Target, a hemerythrin-like domain-containing protein from the Bacteroidota/Chlorobiota group: MNNKIKMEEKKVLIRWNSTYELGIKEVDEQHMKLVDIINDFYNAFATAQAHEKIGGIIGELVNYTVFHFTAEEEIFSNSNYPDTDEHKKTHKQFVDELKRYHQEVKDGNMTTTYDLMTFLRDWLLKHIMGTDRTYLPYVNA

Starting binder, a 114-residue nanobody numbered sequentially along its chain: QVQLVESGGGLVQVGGSLRLSCVVSGSKQIIFGMGWYRQAPGKRREMVADITAIGIIDYAGSVKGRFTISRDNAKKTSYLQMNNVKPEDTGVYYCRLQIPRDYWGQGTQVTVSS

This is the structural model for those sequences.
Amino acid sequence: MNNKIKMEEKKVLIRWNSTYELGIKEVDEQHMKLVDIINDFYNAFATAQAHEKIGGIIGELVNYTVFHFTAEEEIFSNSNYPDTDEHKKTHKQFVDELKRYHQEVKDGNMTTTYDLMTFLRDWLLKHIMGTDRTYLPYVNA
Amino acid sequence: QVQLVESGGGLVQVGGSLRLSCVVSGSKQIIFGMGWYRQAPGKRREMVADITAIGIIDYAGSVKGRFTISRDNAKKTSYLQMNNVKPEDTGVYYCRLQIPRDYWGQGTQVTVSS
Repeated sequence: MNNKIKMEEKKVLIRWNSTYELGIKEVDEQHMKLVDIINDFYNAFATAQAHEKIGGIIGELVNYTVFHFTAEEEIFSNSNYPDTDEHKKTHKQFVDELKRYHQEVKDGNMTTTYDLMTFLRDWLLKHIMGTDRTYLPYVNA
Repeated sequence: QVQLVESGGGLVQVGGSLRLSCVVSGSKQIIFGMGWYRQAPGKRREMVADITAIGIIDYAGSVKGRFTISRDNAKKTSYLQMNNVKPEDTGVYYCRLQIPRDYWGQGTQVTVSS
């Protein structure tokens, strides 16, 4: 086993790209932070860290996700964004899935941990590159 | 800016109960994850209890069944109910908030006496 190579090599699931920026500083910073936490989770899994450490990172992800969605939903309520209710539903659905996954990872289910990484990457990129862009025309400068 | 203030510590007899409180000020978030940690003299700080923003709770094995973490989001307060305390529960208890970055309180002393 060569833990030095695994511990020193940074594993990334999502590489931040400037095309992900929406142009709203607070939201862009929060999206970057979410990507960082997801990459920390991926790196911990890819380097075979203990499941308790992985569970802690997922807990951090849960906390930051709720914070971020609260900030976005405040933006929606201060605007004429017509898909506010539908967008909030996607946030709730993501949080519900994250809660289910978090509990399973706390219980040591590592097969589910891999499924969670795929879900996080796919969902977050669709959120950043698609769903979040739909409210941009309605946000006041 | 963000400040965490613990209270409720003190002297408690073995088998007794004590309730710790942690009030968060300077935070705009109404839902957040909170944790309680403790440090006994000469030992490392250890997690005691944690509650995530969506209500998932975790306890250290040594306190499971005896301690209960809860929160009141309207008051921005976390509670640690300590029941059936043991001498090994003696230490300084700290609350922790992770959002937007790690914040810690100054700690409150709990001393369990026979």

The site lay on two helical stretches of the target, one running from Gly59 to Thr70 and the other from Val95 to Lys106. All structures and outcomes described here are model predictions, and none was checked by experiment.

In the starting complex, the binder's CDR2 spanned both stretches. Ala53 lay against Val66 and made a backbone hydrogen bond to Asn63, while Ile54 rested on Val62 and Lys99. Ile56 covered Lys99, His102 and Lys106, and that last lysine also met Asp58 and the backbone of Ile57. From CDR3, Gln98 hydrogen-bonded to Asn63, and Ile99 sat against Asn63, Tyr64 and Phe67. Gln29 of CDR1 also reached Phe67. Each step was compared with the template, meaning the best design up to that point.

The first step combined I54V in CDR2 with P100N in CDR3, and the variant was predicted to bind better. Val54 kept the isoleucine's contacts with the target's Val62 and Lys99 and added a backbone hydrogen bond to Lys99, perhaps because a shorter side chain let the loop settle closer. Pro100 had made no consistent contact, whereas Asn100 lay against Phe67. Elsewhere in the binder, Ile56 reached Gln103 and Gln98 reached Glu60, while Ile99 largely withdrew from the target. The benefit could not be divided between the two substitutions, and both entered the template.

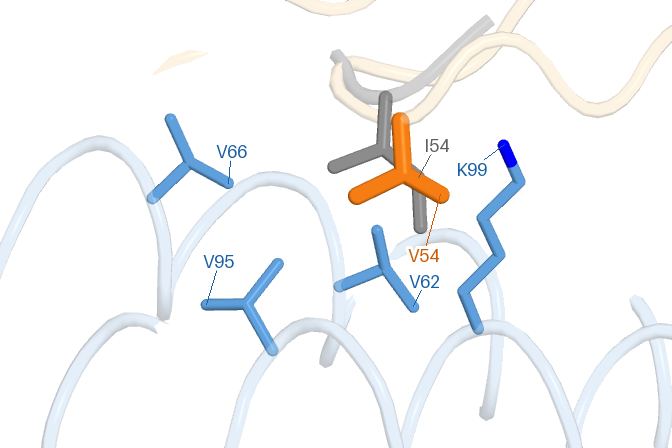
I54V beside Val62, Val66, Val95 and Lys99, with the old side chain in gray, the new one in orange and the target's residues in blue. Throughout, dashed lines are the polar contacts of just the one model drawn; the text counts only contacts that most of the models share.

The calculation disfavored the next step, I31F with Q98H and I99V. At position 31 in CDR1, phenylalanine only grazed the target's Val66, as isoleucine had. Val99 gained a firmer contact with Phe67, and the binder's Gln29 picked up Thr70. His98, however, only brushed Glu60 and Asn63, and the glutamine's hydrogen bond to Asn63 was gone. That loss was a plausible cause, since a rigid ring cannot place its polar atoms as a flexible amide can, but it was not tested alone. The template was unchanged.

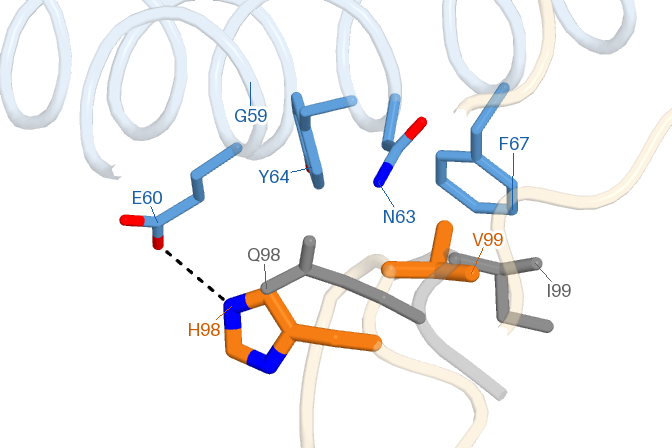
Q98H and I99V with the target's Gly59, Glu60, Asn63, Tyr64 and Phe67.

With Q29Y, I56H and D58Q, the nanobody was expected to be a much weaker binder. The model could not place it reliably, so only the old contacts offered clues. Gln29 had leaned on the target's Phe67, Ile56 had supplied a nonpolar surface to Lys99, His102, Gln103 and Lys106, and Asp58 had formed a salt bridge with Lys106. A polar ring at 56 and a neutral amide at 58 may together have undermined the hold on that helix. All three substitutions were dropped.

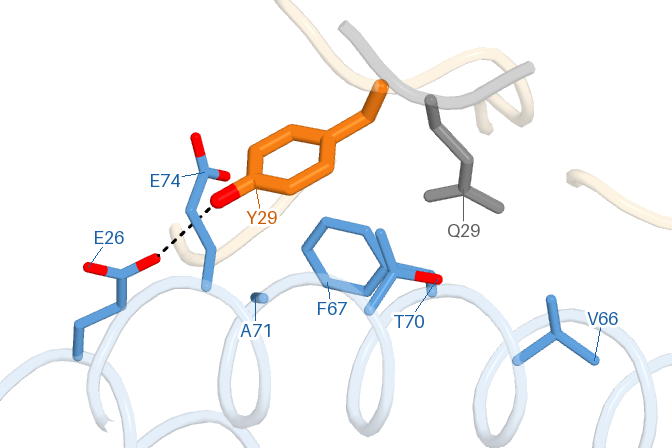
Q29Y with the target's Glu26, Val66, Phe67, Thr70, Ala71 and Glu74.

K28R, A53L and Q98R together left the binder far less likely to bind, by the model, and again no dependable pose emerged. In the template, Lys28 of CDR1 paired with the target's Glu74, an interaction that arginine could in principle preserve. Ala53 and Gln98 both hydrogen-bonded to Asn63, so enlarging them may have crowded the same part of the helix from two sides. None was carried forward.

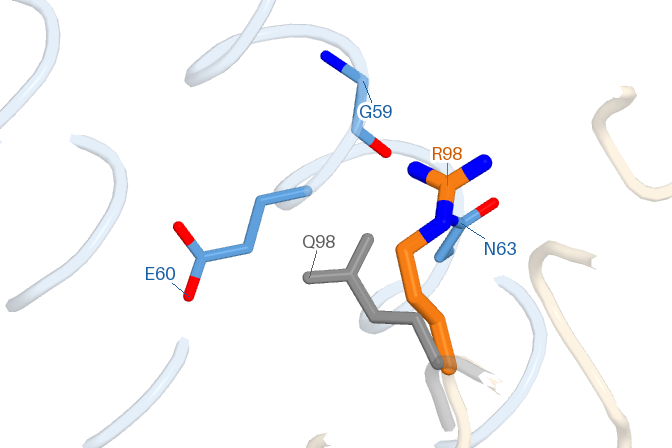
Q98R, with the variant laid onto the earlier design's pose, near the target's Gly59, Glu60 and Asn63.

The single substitution I56L was predicted to bind worse. Leucine still touched the target's Lys99 and His102 but no longer met Gln103 or Lys106. Because the two side chains are isomers, the result pointed to shape: isoleucine branches at the beta carbon, next to the backbone, and that may suit this patch better than a branch farther out. Ile56 stayed.

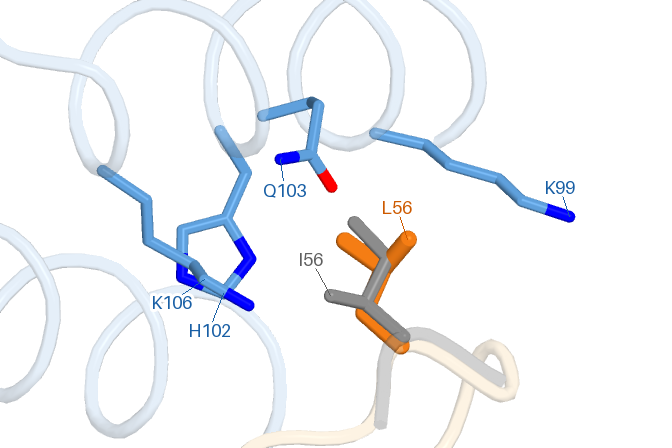
I56L among the target's Lys99, His102, Gln103 and Lys106.

G55D, in CDR2, was favored by the calculation. Neither glycine nor aspartate made a lasting contact with the target, so the contacts did not explain the gain. A negative charge might complement the lysines on the helix facing this loop, or the aspartate might steady the loop itself, but both ideas were conjecture. Asp55 joined the template.

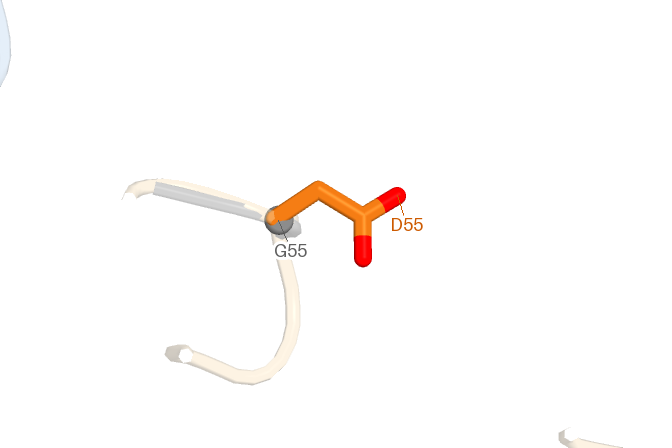
G55D, with no target residue close enough to be drawn.

The step that introduced Q29N, G33Q and I57Y was predicted to bind far worse. No trustworthy complex was available to inspect. Previously Gln29 had rested on the target's Phe67, Gly33 of CDR1 had just touched Asn63, and Ile57 had bonded to Lys106 through its backbone. The shorter Asn29 might have fallen short of the ring, or either larger residue might have displaced its loop. The template was retained.

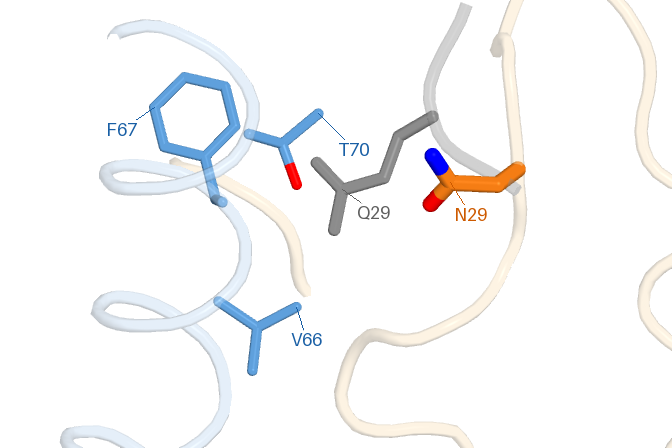
Q29N, with the variant laid onto the earlier design's pose, near the target's Val66, Phe67 and Thr70.

G33D alone made binding much less likely, by the model. The variant had no well-defined pose, even though the glycine it replaced had barely met the target's Asn63. That faint contact may have marked a place with little room for a side chain, next to the hydrogen bonds made by the binder's Ala53 and Gln98. Glycine was kept.

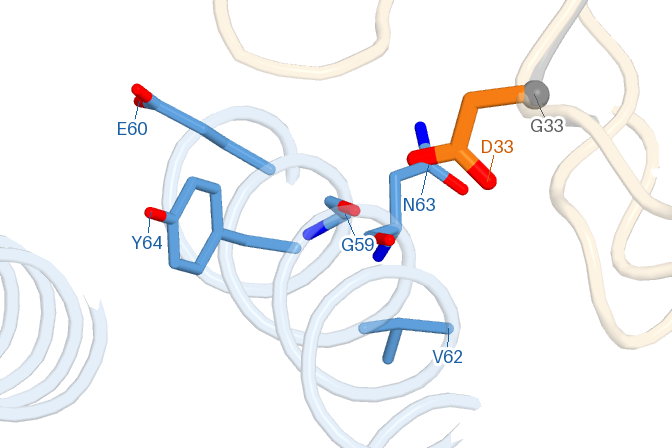
G33D, with the variant laid onto the earlier design's pose, near the target's Gly59, Glu60, Val62, Asn63 and Tyr64.

V54W was strongly disfavored by the calculation. Tryptophan preserved the valine's contacts with the target's Val62 and Lys99, including the backbone hydrogen bond, and spread onto Thr65, Val66, Val95 and Leu98. The only contact lost was between the binder's Ile56 and Gln103, which hardly accounted for so large a penalty. The indole may have been too bulky to sit comfortably between the helices, however much surface it touched. Val54 remained.

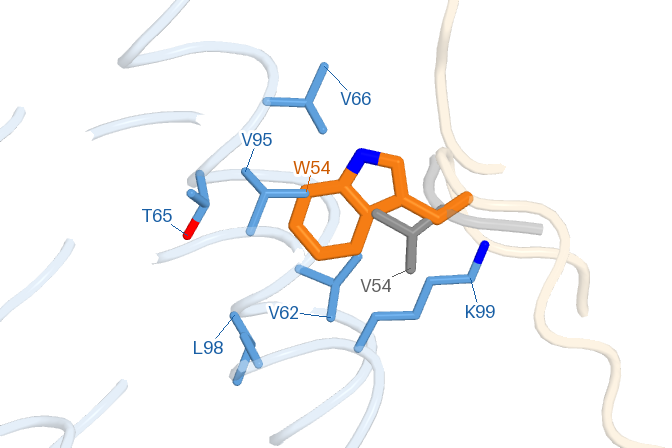
V54W with the target's Val62, Thr65, Val66, Val95, Leu98 and Lys99.

I56L was then tried on the template containing Asp55, and was again expected to give a weaker binder. As before, leucine held the target's Lys99 and His102 and gave up Gln103 and Lys106. This time the binder's Val54 also lost its backbone hydrogen bond to Lys99, and a salt bridge gained between Asp58 and Lys106 evidently did not compensate. Leucine was set aside in this background too.

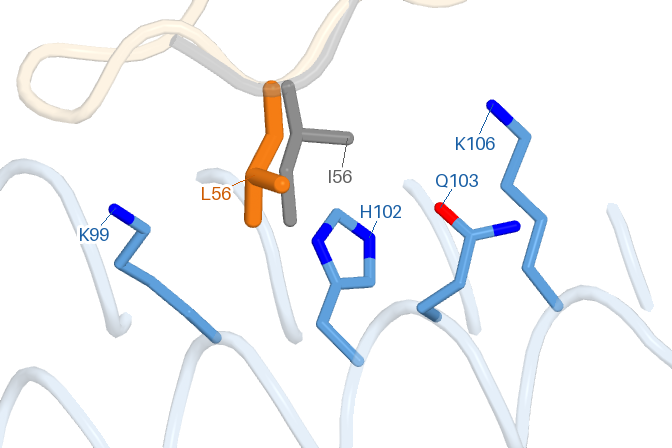
I56L with Lys99, His102, Gln103 and Lys106 of the target.

The G33R variant was predicted to bind much worse. Arg33 made a backbone hydrogen bond to the target's Asn63, which glycine had only skimmed, but the surrounding interface rearranged. The binder's Ile31 settled on Val66 and Phe32 on Phe67 and Thr70. Meanwhile Gln29 left Phe67, Gln98 left Glu60, and Ala53 lost its own bond to Asn63. Accommodating a side chain at 33 appeared to cost more than the new contacts returned, and the substitution was not adopted.

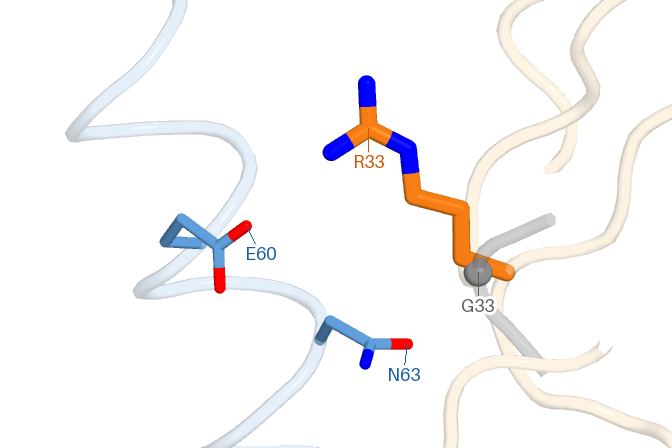
G33R beside the target's Glu60 and Asn63.

Combining I31R, F32Y and I56V gave what was expected to be a stronger binder. Arg31 lay properly against the target's Val66, probably using the aliphatic part of its long side chain, where isoleucine had made only a glancing contact. Tyr32 lightly touched Asn63, whereas phenylalanine had had no steady partner. Val56 gave up Gln103 but kept Lys99, His102 and Lys106. Like isoleucine, it is beta-branched, which suggested that this shape and the Lys106 contact mattered more than reaching Gln103. The binder also gained the Asp58 salt bridge to Lys106 and contact between Ile99 and Phe67. No substitution could be credited individually, and all three passed into the template.

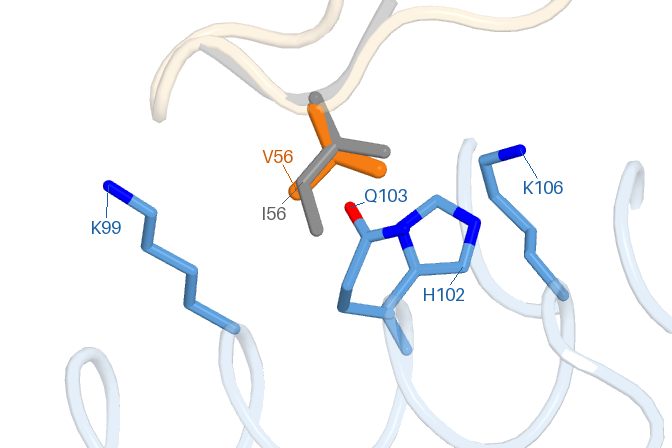
I56V with the target's Lys99, His102, Gln103 and Lys106.

The calculation heavily disfavored R31D paired with Q98M. The short Asp31 scarcely reached the target's Val66. Met98 lay against Asn63 but could not reproduce the glutamine's hydrogen bond, and it lost Glu60. The binder's Asp58 also stopped packing against Lys106. As with histidine earlier, removing the amide at 98 accompanied a poorer prediction, although the charge reversal at 31 could have contributed. Both were discarded.

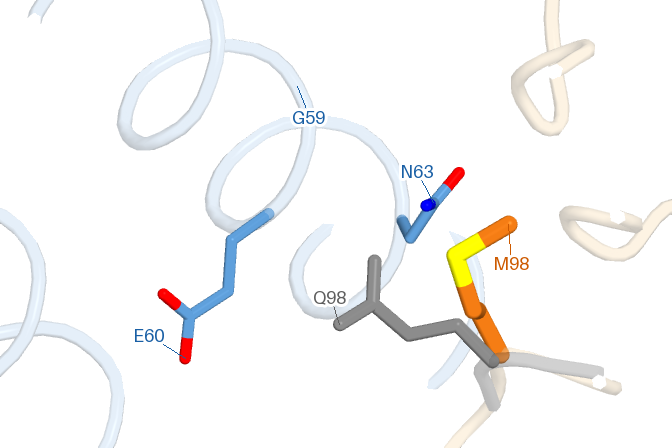
Q98M near the target's Gly59, Glu60 and Asn63.

G33Q with A53M was far less likely to bind, by the model. The variant could not be positioned with confidence. Both of the original residues were small and faced the target's Asn63, with Ala53 also lying on Val66, so two long side chains may have held the binder off the helix. The earlier results at 33 suggested that the glutamine could have been enough by itself. The template stood.

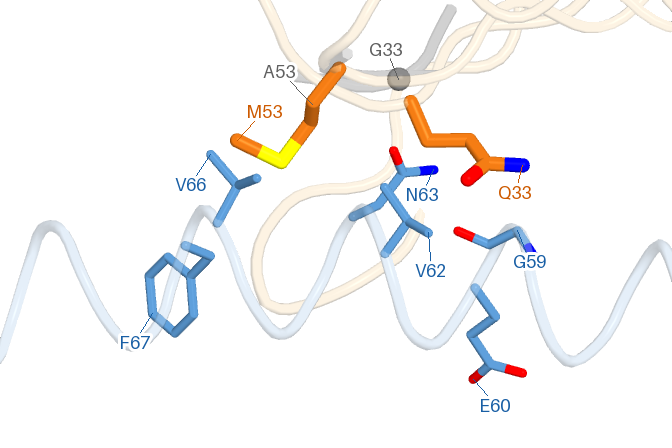
A53M and G33Q, with the variant laid onto the earlier design's pose, near the target's Gly59, Glu60, Val62, Asn63, Val66 and Phe67.

G33S was predicted to bind far worse as well. Glycine's light touch on the target's Asn63 gave way to no reliable pose at all. Since small, acidic and basic replacements had each fared badly alone, charge was an unlikely explanation. More probably the position lacked space for a side chain or needed a backbone conformation that glycine adopts most easily. Gly33 was left in place.

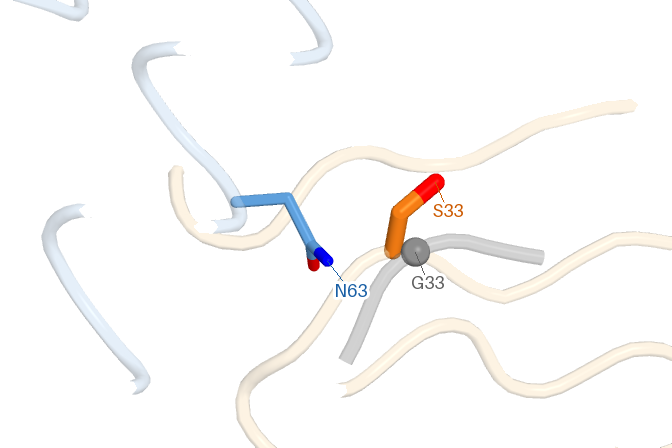
G33S beside the target's Asn63.

The best design overall carried I31R, F32Y, I54V, G55D, I56V and P100N. It was predicted to bind far better than the starting nanobody, and its interface was modelled with confidence.

Final sequence: QVQLVESGGGLVQVGGSLRLSCVVSGSKQIRYGMGWYRQAPGKRREMVADITAVDVIDYAGSVKGRFTISRDNAKKTSYLQMNNVKPEDTGVYYCRLQINRDYWGQGTQVTVSS

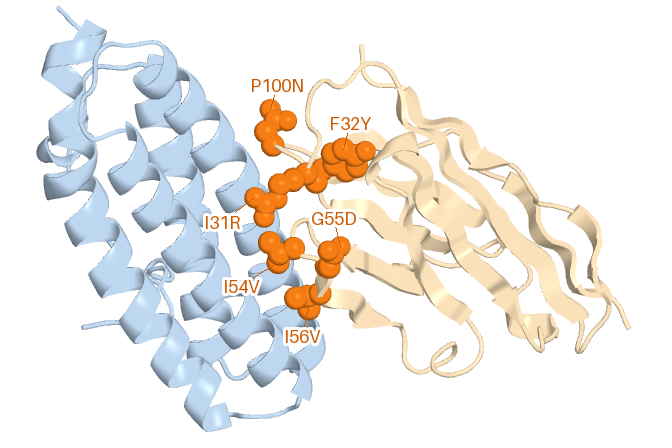
The whole final complex, with the target in pale blue, the binder in pale orange and the side chains that differ from the start as orange spheres.

Against this target, the predictions favored a compact CDR2 held close to both helices. Small, beta-branched nonpolar side chains suited two binder positions: Val54 on the target's Val62 and Lys99, and valine or isoleucine at 56 on Lys99, His102 and Lys106. Backbone hydrogen bonds from Ala53, Val54 and Ile57 reached Asn63, Lys99 and Lys106 respectively, and the acidic Asp58 paired with Lys106. Aspartate was preferred to glycine at 55 despite making no steady contact.

On the other helix, the favored arrangement had the binder's Gln98 amide bonded to Asn63, the long Arg31 on Val66, Ile99 on Phe67, and Asn100 on Tyr64 and Phe67, although these positions were only ever changed in combination. The clearest things to avoid in the calculations were replacing Gly33, tryptophan at 54 and leucine at 56. Enlarging Ala53 or replacing Gln98 also looked unfavorable, on less direct evidence. Added contacts were not enough when they came with bulk, and the model preferred designs that kept the close fit around the target's Asn63 and its two lysines.